Tuning a minibinder against a DUF2867 protein

The surface this binder covers is mostly helical and mostly greasy. Leucine, proline, methionine and isoleucine side chains form a nonpolar patch, with charged residues along its edge. It belongs to a DUF2867 domain-containing protein from Pseudomonadota, and our 64-residue minibinder lies across it with two helices. All structures and outcomes here come from computation, with nothing measured in a lab.

The target sequence: MNTPTAVAPPAGSRIALRLEGADFHDAWAIDAAEPSLSALGQFLKSARATPRWVDACMTLRNRAVQLVGLKNLGELSGIHPARPDADYRPGERVGIFTLFENTPDEVLLGDRDKHLDVVVSVHCARPAGQPVRVTVTTVVHTKNRLGRLYMLPVRPMHKLIAPSVLRAIGA

The starting binder: SAEAAVREWFRISARLYRRFRRLIESGASPDAIPGAAMGALLFFMLMKDAFDDAAEELEREREQ

Modelled complex:
């Protein structure tokens, strides 16, 4: 039975360095169904769970936003099948997030705005002779009162969203 | 107003929470759960734009 479990952020991880001062963090782990994927590959697998109609709605919204100069959130599935995972560089958009760090065993992605910073980590632990364990950690630093108010309903919703998205990695 | 936007944010978020929780607990559509979770994430990202507007309004009011 491959079920998402709530865990502490991985010890020694890049995301662990960002925990100080965070208004919110949680981490969920699952065994990878495709253990050969890089950390970014695991993230992209979860993004492919996005239904096609959701991708279409996001494309339409992003075109409208470009006409009025608002932030373009990018495509949720943000994947180019022919492009190697190692070729994605920090600063690029990957789905709705900006890529901050990309190593084979841990990828950090997120978004920064004036009320909060979000960083999401996908970390792969590869113990010999055991399944690859994927941990997704989310860390939020709020910058003002409106950011803290925004996060109040997000906290309980994230406890449902995070494990649900992680199921795609374990399937 | 900023207060109204915050109130609607809480109201809508509570509705989405209950709907998503029912989907998970029903067990009727396990393959749909990751997609529904991505849809909920999209909703939160779209609503951040509304909070940008509210934050600017509150800053103007406090700076006089």
């Amino acid at each position: 039975m491959n079920t998402p479990t709530a865990v502490a952020p991985p010890a020694g991880s890049r995301i662990a360095l960002r925990l100080e001062g965070a208004d919110f963090h949680d981490a969920w782990a699952i065994d990878a169904a495709e253990p050969s994927l890089s950390a970014l590959g695991q993230f992209l697998k979860s993004a492919r769970a996005t239904p096609r109609w959701v991708d279409a709605c996001m494309t339409l919204r992003n075109r409208a936003v470009q006409l009025v100069g608002l932030k373009n959130l990018g495509e949720l599935s943000g994947i180019h099948p022919a492009r190697p995972d190692a070729d994605y560089r920090p600063g690029e958009r990957v789905g709705i997030f900006t890529l901050f760090e990309n190593t084979p065993d841990e990828v950090l992605l997120g978004d920064r705005d004036k009320h909060l910073d979000v960083v999401v980590s996908v970390h792969c632990a590869r113990p010999a002779g055991q399944p690859v364990r994927v941990t997704v950690t989310t860390v939020v630093h709020t910058k003002n009162r409106l950011g803290r108010l925004y996060m109040l309903p997000v906290r309980p919703m994230h406890k449902l969203i995070a494990p649900s998205v992680l199921r795609a990695i374990g399937a | 107003s900023a207060e109204a936007a915050v109130r609607e944010w809480f109201r809508i978020s509570a509705r989405l929470y209950r709907r998503f929780r029912r989907l998970i607990e029903s067990g009727a559509s396990p393959d749909a759960i990751p997609g529904a979770a991505m849809g909920a994430l999209l909703f939160f990202m779209l609503m951040k734009d509304a909070f940008d507007d509210a934050a600017e309004e509150l800053e103007r009011e406090r700076e006089q």

In each trial, a script applies one or two mutations to the best design so far, and the variant takes over only if it ranks higher.

Trial 1 makes G35W in the binder's second helix, where Gly35 just grazes the target's Ala49 and Pro51. With this mutation, the complex is predicted to be less stable, and the start stays in place. The variant has no reliable pose, so it is only a guess that tryptophan is too bulky here.

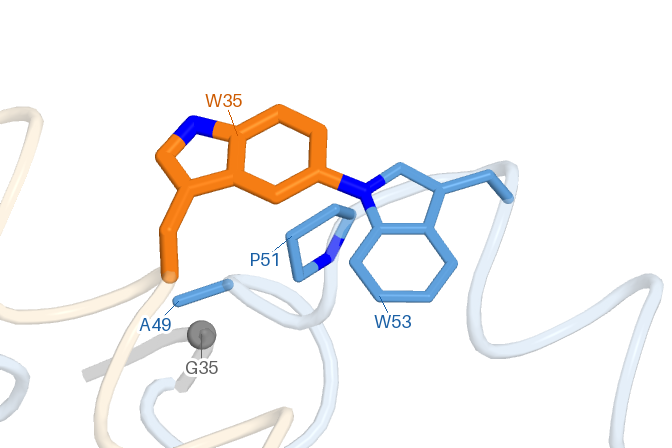
G35W, with the old residue in gray, the new one in orange, and the target's Ala49, Pro51 and Trp53 in blue. Only one of the repeated predictions is pictured each time, with dashes for its possible hydrogen bonds; the text follows the consensus of the predictions, so the two can differ.

Trial 2 pairs S13L with M38S. The binder's Ser13 rests on target Pro153, and its Met38 lies against target Thr50 and Val165. The variant is expected to hold the target less firmly and is dropped. Its placement is uncertain. Losing methionine's nonpolar reach could hurt, as could crowding at position 13, but the two cannot be separated.

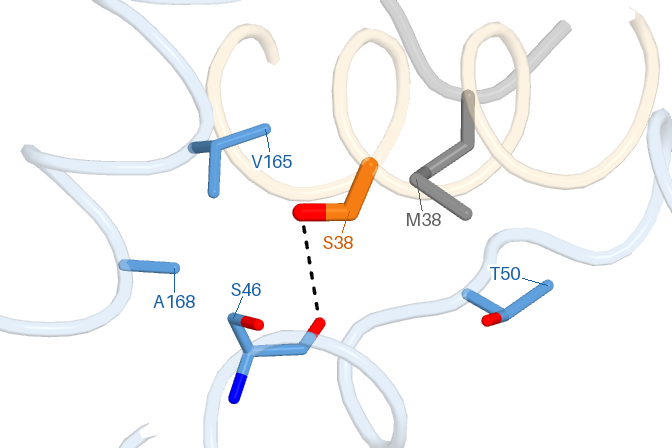
M38S beside the target's Ser46, Thr50, Val165 and Ala168.

Trial 3 exchanges aromatic residues with W9F and F20Y. Binder Trp9 hydrogen bonds to the backbone of target Tyr150 and touches Pro153 and Val154, while binder Phe20 meets the target's Met157, Leu160, Ile161 and Ser164. The pair leaves predicted affinity about unchanged and is not kept. Phenylalanine cannot donate tryptophan's hydrogen bond, but without a trustworthy pose we cannot tell whether anything compensates.

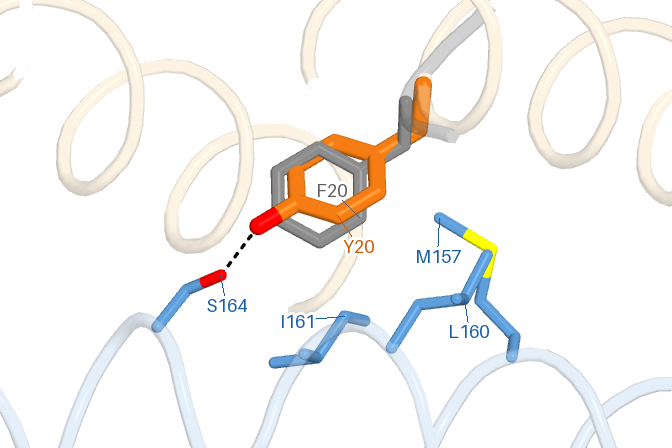
F20Y with the target's Met157, Leu160, Ile161 and Ser164.

Trial 4 combines V6D and D49Y. The binder's Val6 brushes target Leu149, and its Asp49 forms a salt bridge with target Arg61. The prediction is a looser binder than the best design so far. No dependable structure emerges, though removing the charge pair or putting a carboxylate near a leucine could each be costly.

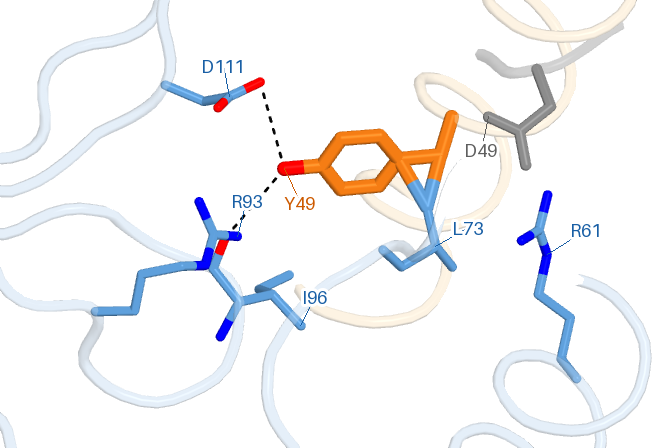
D49Y among target residues including Arg61, Ile96 and Asp111.

Trial 5 brings Y17F and F51R. Binder Tyr17 covers the target's Pro156, Met157 and Leu160, and binder Phe51 leans on target Leu146 and Tyr150. Modelled binding is reduced, so neither is kept. The new contacts are unresolved. Replacing a nonpolar ring with a charge seems the harsher change, but this trial does not isolate it.

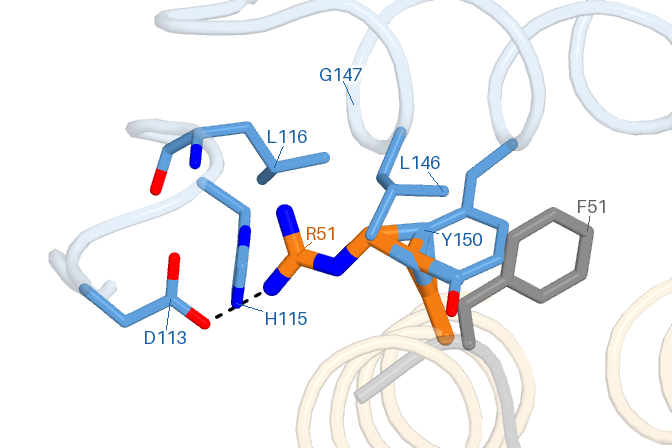
F51R near the target's His115, Leu116, Leu146 and Tyr150.

Trial 6 is R21M, in the binder's first helix, where Arg21 lies against target Leu160. The computed interaction suffers, and arginine stays. Methionine would seem a natural partner for leucine, and with no secure pose the loss goes unexplained.

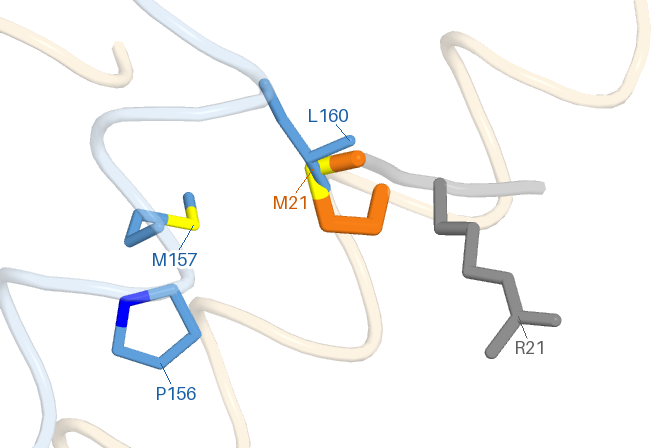
R21M laid onto the earlier design's pose, with the target's Pro156, Met157 and Leu160.

Trial 7 tries R21I, putting a branched side chain in place of the same arginine beside target Leu160. The complex is expected to be less stable, and its geometry is again unclear. Since both nonpolar replacements lose ground, arginine's charge or length may be useful in the starting design.

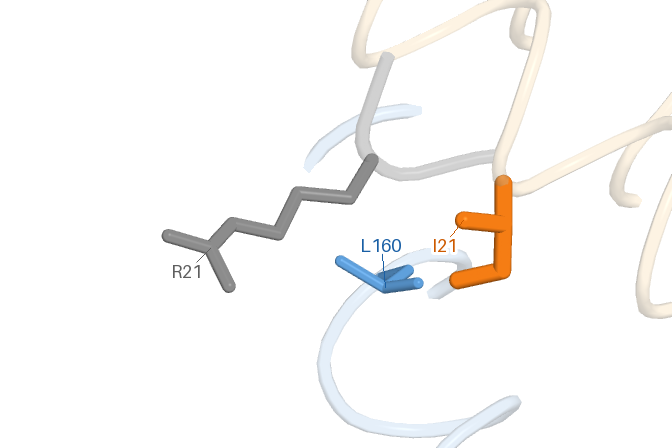
R21I next to the target's Leu160.

Trial 8 makes A37P, where the binder's Ala37 sits against target Ile161 and Ser164. The binder is predicted to grip less firmly, leaving the start as the best design so far. There is no firm pose to inspect, but proline lacks the backbone amide hydrogen that a helix relies on and may distort the second helix.

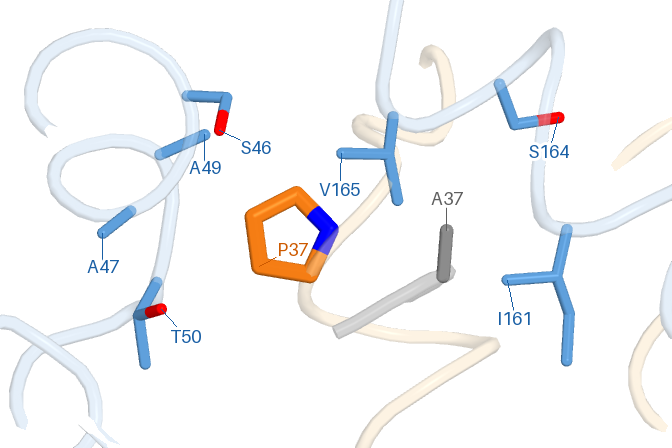
A37P laid onto the earlier design's pose, with target residues including Thr50, Ile161 and Ser164.

Trial 9 introduces F20L and F44L. Binder Phe20 contacts the target's Met157, Leu160, Ile161 and Ser164. Binder Phe44 touches target Val154, Met157 and Ile161, and its backbone hydrogen bonds to target Tyr150. Together the mutations increase predicted affinity, and both carry forward. The new Leu20 rests on target Leu160, while Leu44 meets target Met157 and keeps the backbone bond. Leucine is still hydrophobic but smaller, which may let the helices settle more comfortably. The credit belongs to the pair.

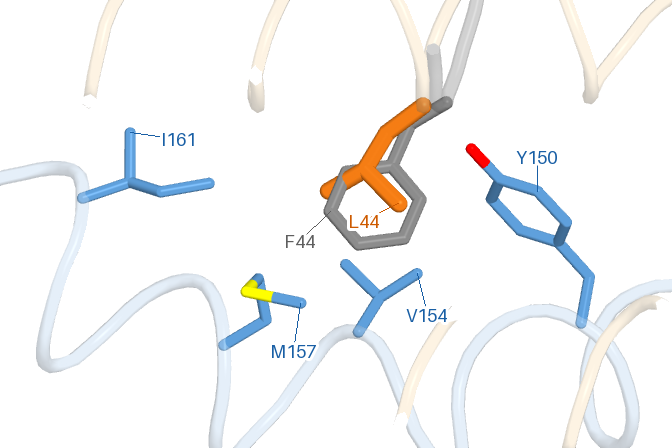
F44L with the target's Tyr150, Val154, Met157 and Ile161.

Trial 10 makes M47T in the binder's second helix, where Met47 has no consistent contact with the target. The variant is predicted to bind far more tightly and becomes the best design so far. Thr47 itself only skims target Leu70. Elsewhere, binder Leu41 gains contact with target Ile161, binder Met45 reaches target Phe97, and binder Glu56 hydrogen bonds to target His115. The binder's Trp9 loses its hydrogen bond and its contact with target Val154, and its Phe10 leaves target Leu152. Threonine's own contact cannot explain so large a gain, which may come from a change in how the helices sit.

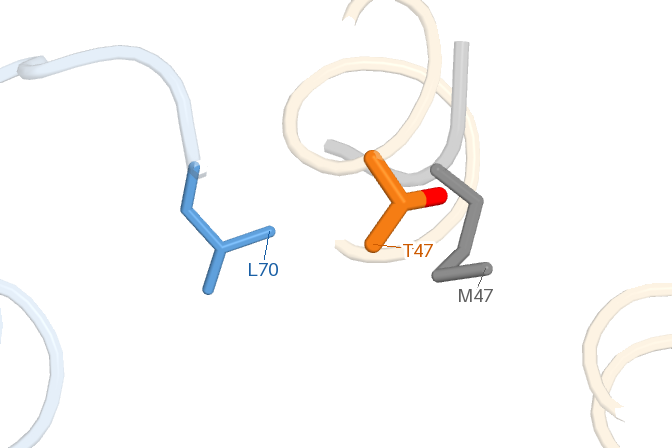
M47T beside the target's Leu70.

Trial 11 is P34H. The binder's Pro34 makes only glancing contact with the target's Ala49, Ser164, Val165, Arg167 and Ala168. Predicted binding improves, and the mutation is kept. His34 now presses against target Thr50 and Val165, and binder Leu46 picks up target Val68, although binder Ile33 and Ala37 let go of target Ser164. Histidine probably fills space that proline could not reach, and removing proline may also ease the helix.

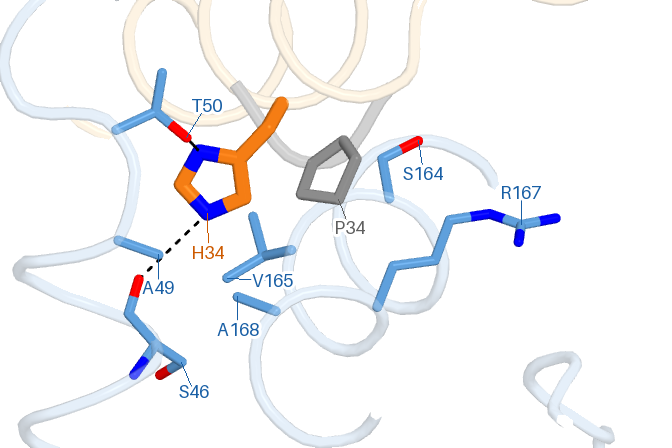
P34H among target residues including Thr50, Ser164 and Val165.

Trial 12 tries F51W, with binder Phe51 now lying against target Leu149 and Tyr150. The modelled interaction suffers, so phenylalanine stays. Tryptophan keeps those neighbours and adds target Leu146, but binder Ala40 loses touch with target Met157. The larger ring may gain its local contact at the expense of the fit elsewhere.

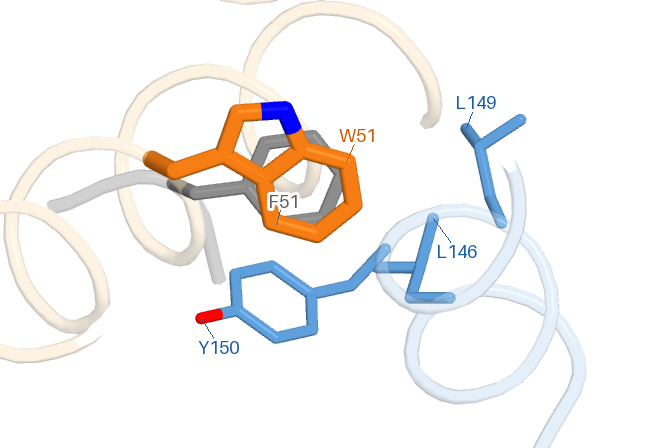
F51W with the target's Leu146, Leu149 and Tyr150.

Trial 13 combines D31K and G35A. The binder's Asp31 has no lasting target contact, and its Gly35 scarcely reaches target Trp53. The complex is predicted to be about as stable as before, and neither mutation is adopted. Lys31 also stays clear of the target, Ala35 meets target Pro51, and binder Ile33 regains target Ser164. There appears to be room for a methyl group at position 35, though the added contacts bring no net gain.

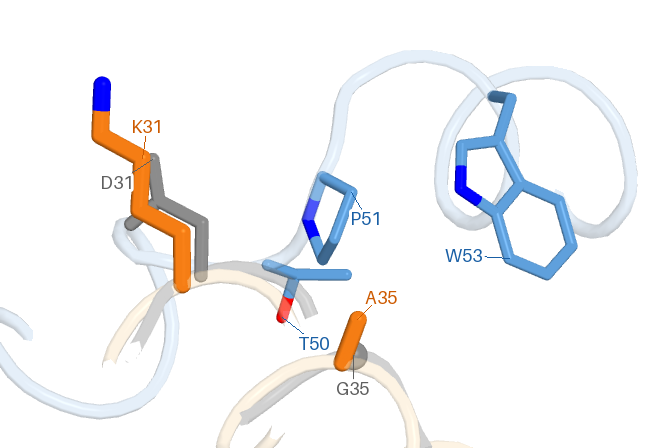
G35A and D31K, with the target's Thr50, Pro51 and Trp53.

Trial 14 pairs S13A with I24E. Binder Ser13 sits on target Pro153, and binder Ile24 on target Leu160. The variant is expected to hold on less firmly and is set aside. Ala13 preserves the proline contact, whereas Glu24 hardly engages target Leu160 or Ser164, and binder Ala40 loses target Met157. Trading a hydrophobic contact for a carboxylate is the likelier cause, although neither mutation is tested alone.

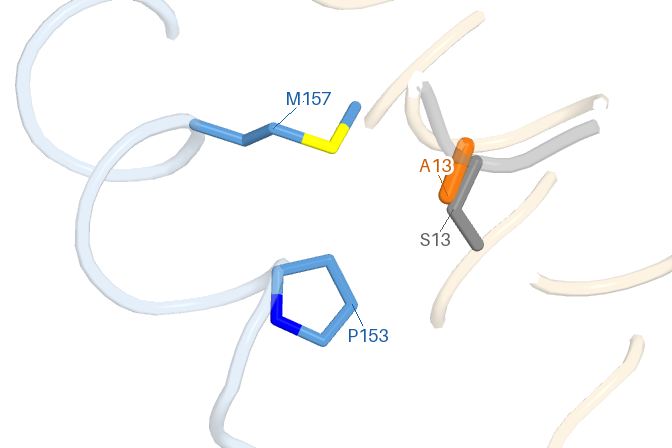
S13A beside the target's Pro153 and Met157.

Trial 15 makes L42V, shortening a binder side chain that touches target Trp53. Predicted affinity is essentially unchanged, and leucine is retained. Val42 makes no stable target contact, while binder Met45 gains one with target Asp111. Either the tryptophan contact contributes little or the adjustment offsets its loss.

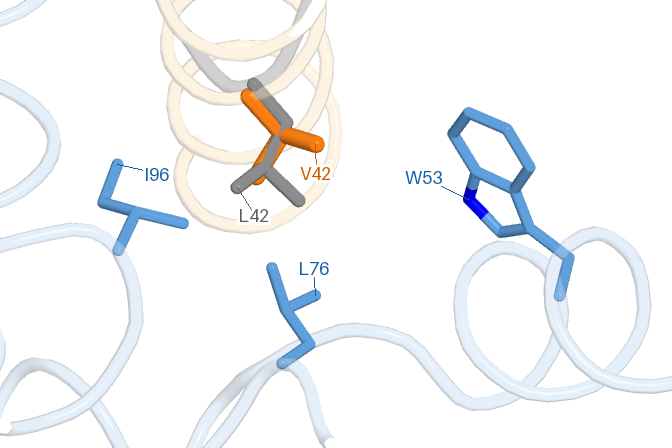
L42V with the target's Trp53, Leu76 and Ile96.

Trial 16 is L20K, where the binder's Leu20 now nestles against target Leu160 and Ile161. The prediction is far looser binding than the best design so far. Lys20 still touches Leu160 and hydrogen bonds to its backbone, but the whole binder shifts. Its Ile24 leaves target Leu160, and its His34 and Met38 leave target Val165, while its Leu46 finds target Met58 and Arg61. Burying a charge among nonpolar groups is expensive, so the binder probably moves to accommodate the lysine, and the new hydrogen bond does not repay the cost.

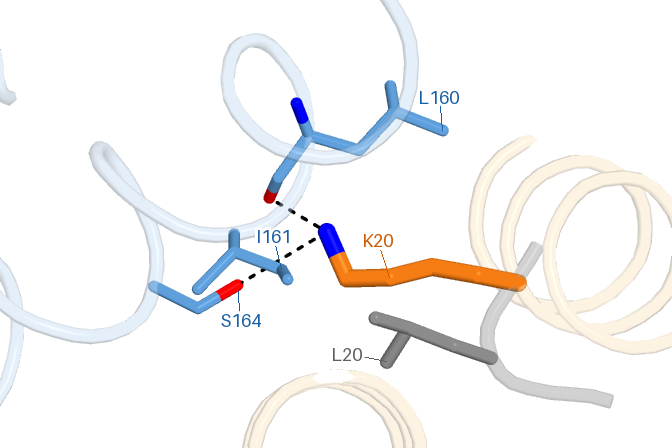
L20K with the target's Leu160, Ile161 and Ser164.

Trial 17 tries S13F, placing a ring where the binder's small Ser13 meets target Pro153. Computed binding is reduced, and serine stays. Phe13 touches target Pro153 and Met157, and binder Ile33 recovers target Ser164. However, the binder's Trp9, Phe10 and Leu44 lose the target's Pro153, Leu149 and Met157, respectively. The ring seems to act as a wedge that displaces its neighbours, a reading compatible with the earlier variant containing S13L.

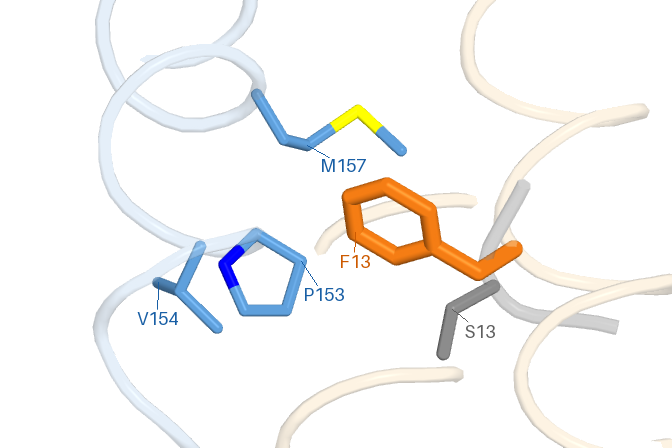
S13F with the target's Pro153, Val154 and Met157.

The best design overall is the one from trial 11, carrying F20L, P34H, F44L and M47T. It ranks far above the start, and its interface is predicted with confidence.

Its sequence: SAEAAVREWFRISARLYRRLRRLIESGASPDAIHGAAMGALLFLMLTKDAFDDAAEELEREREQ

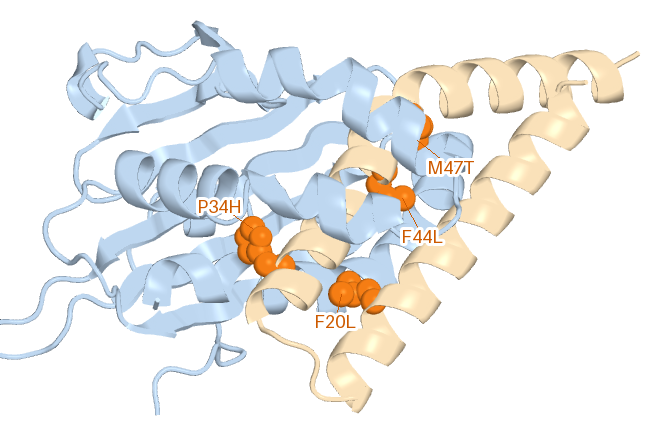
The whole final complex, with the target in pale blue, the binder in pale orange, and side chains that differ from the start as orange spheres.

The predictions favor a closely fitted nonpolar face over the target's stretch from Leu149 to Val165. The binder's aromatic Trp9, Phe10, Tyr17 and Phe51 cover much of it, while its Leu20, Ile24, Met38, Leu41 and Leu44 supply greasy side chains around target Met157, Leu160, Ile161 and Val165. Leucines at binder positions 20 and 44 are preferred, as a pair, to phenylalanines. Histidine suits position 34, and threonine is strongly favored over methionine at 47 despite its faint contact. At the polar edge, the binder's Lys48, Glu56 and Glu59 form modelled salt bridges with the target's Asp113, Lys114 and Arg145, though no trial tests them.

Above all, the predictions argue against lysine at binder position 20, and more tentatively against charges at 24 and 51. They also disfavor proline at 37 and swapping Arg21 for methionine or isoleucine. Extra bulk is no shortcut on this surface: the favored design keeps positions 13 and 35 small and stops at phenylalanine at 51.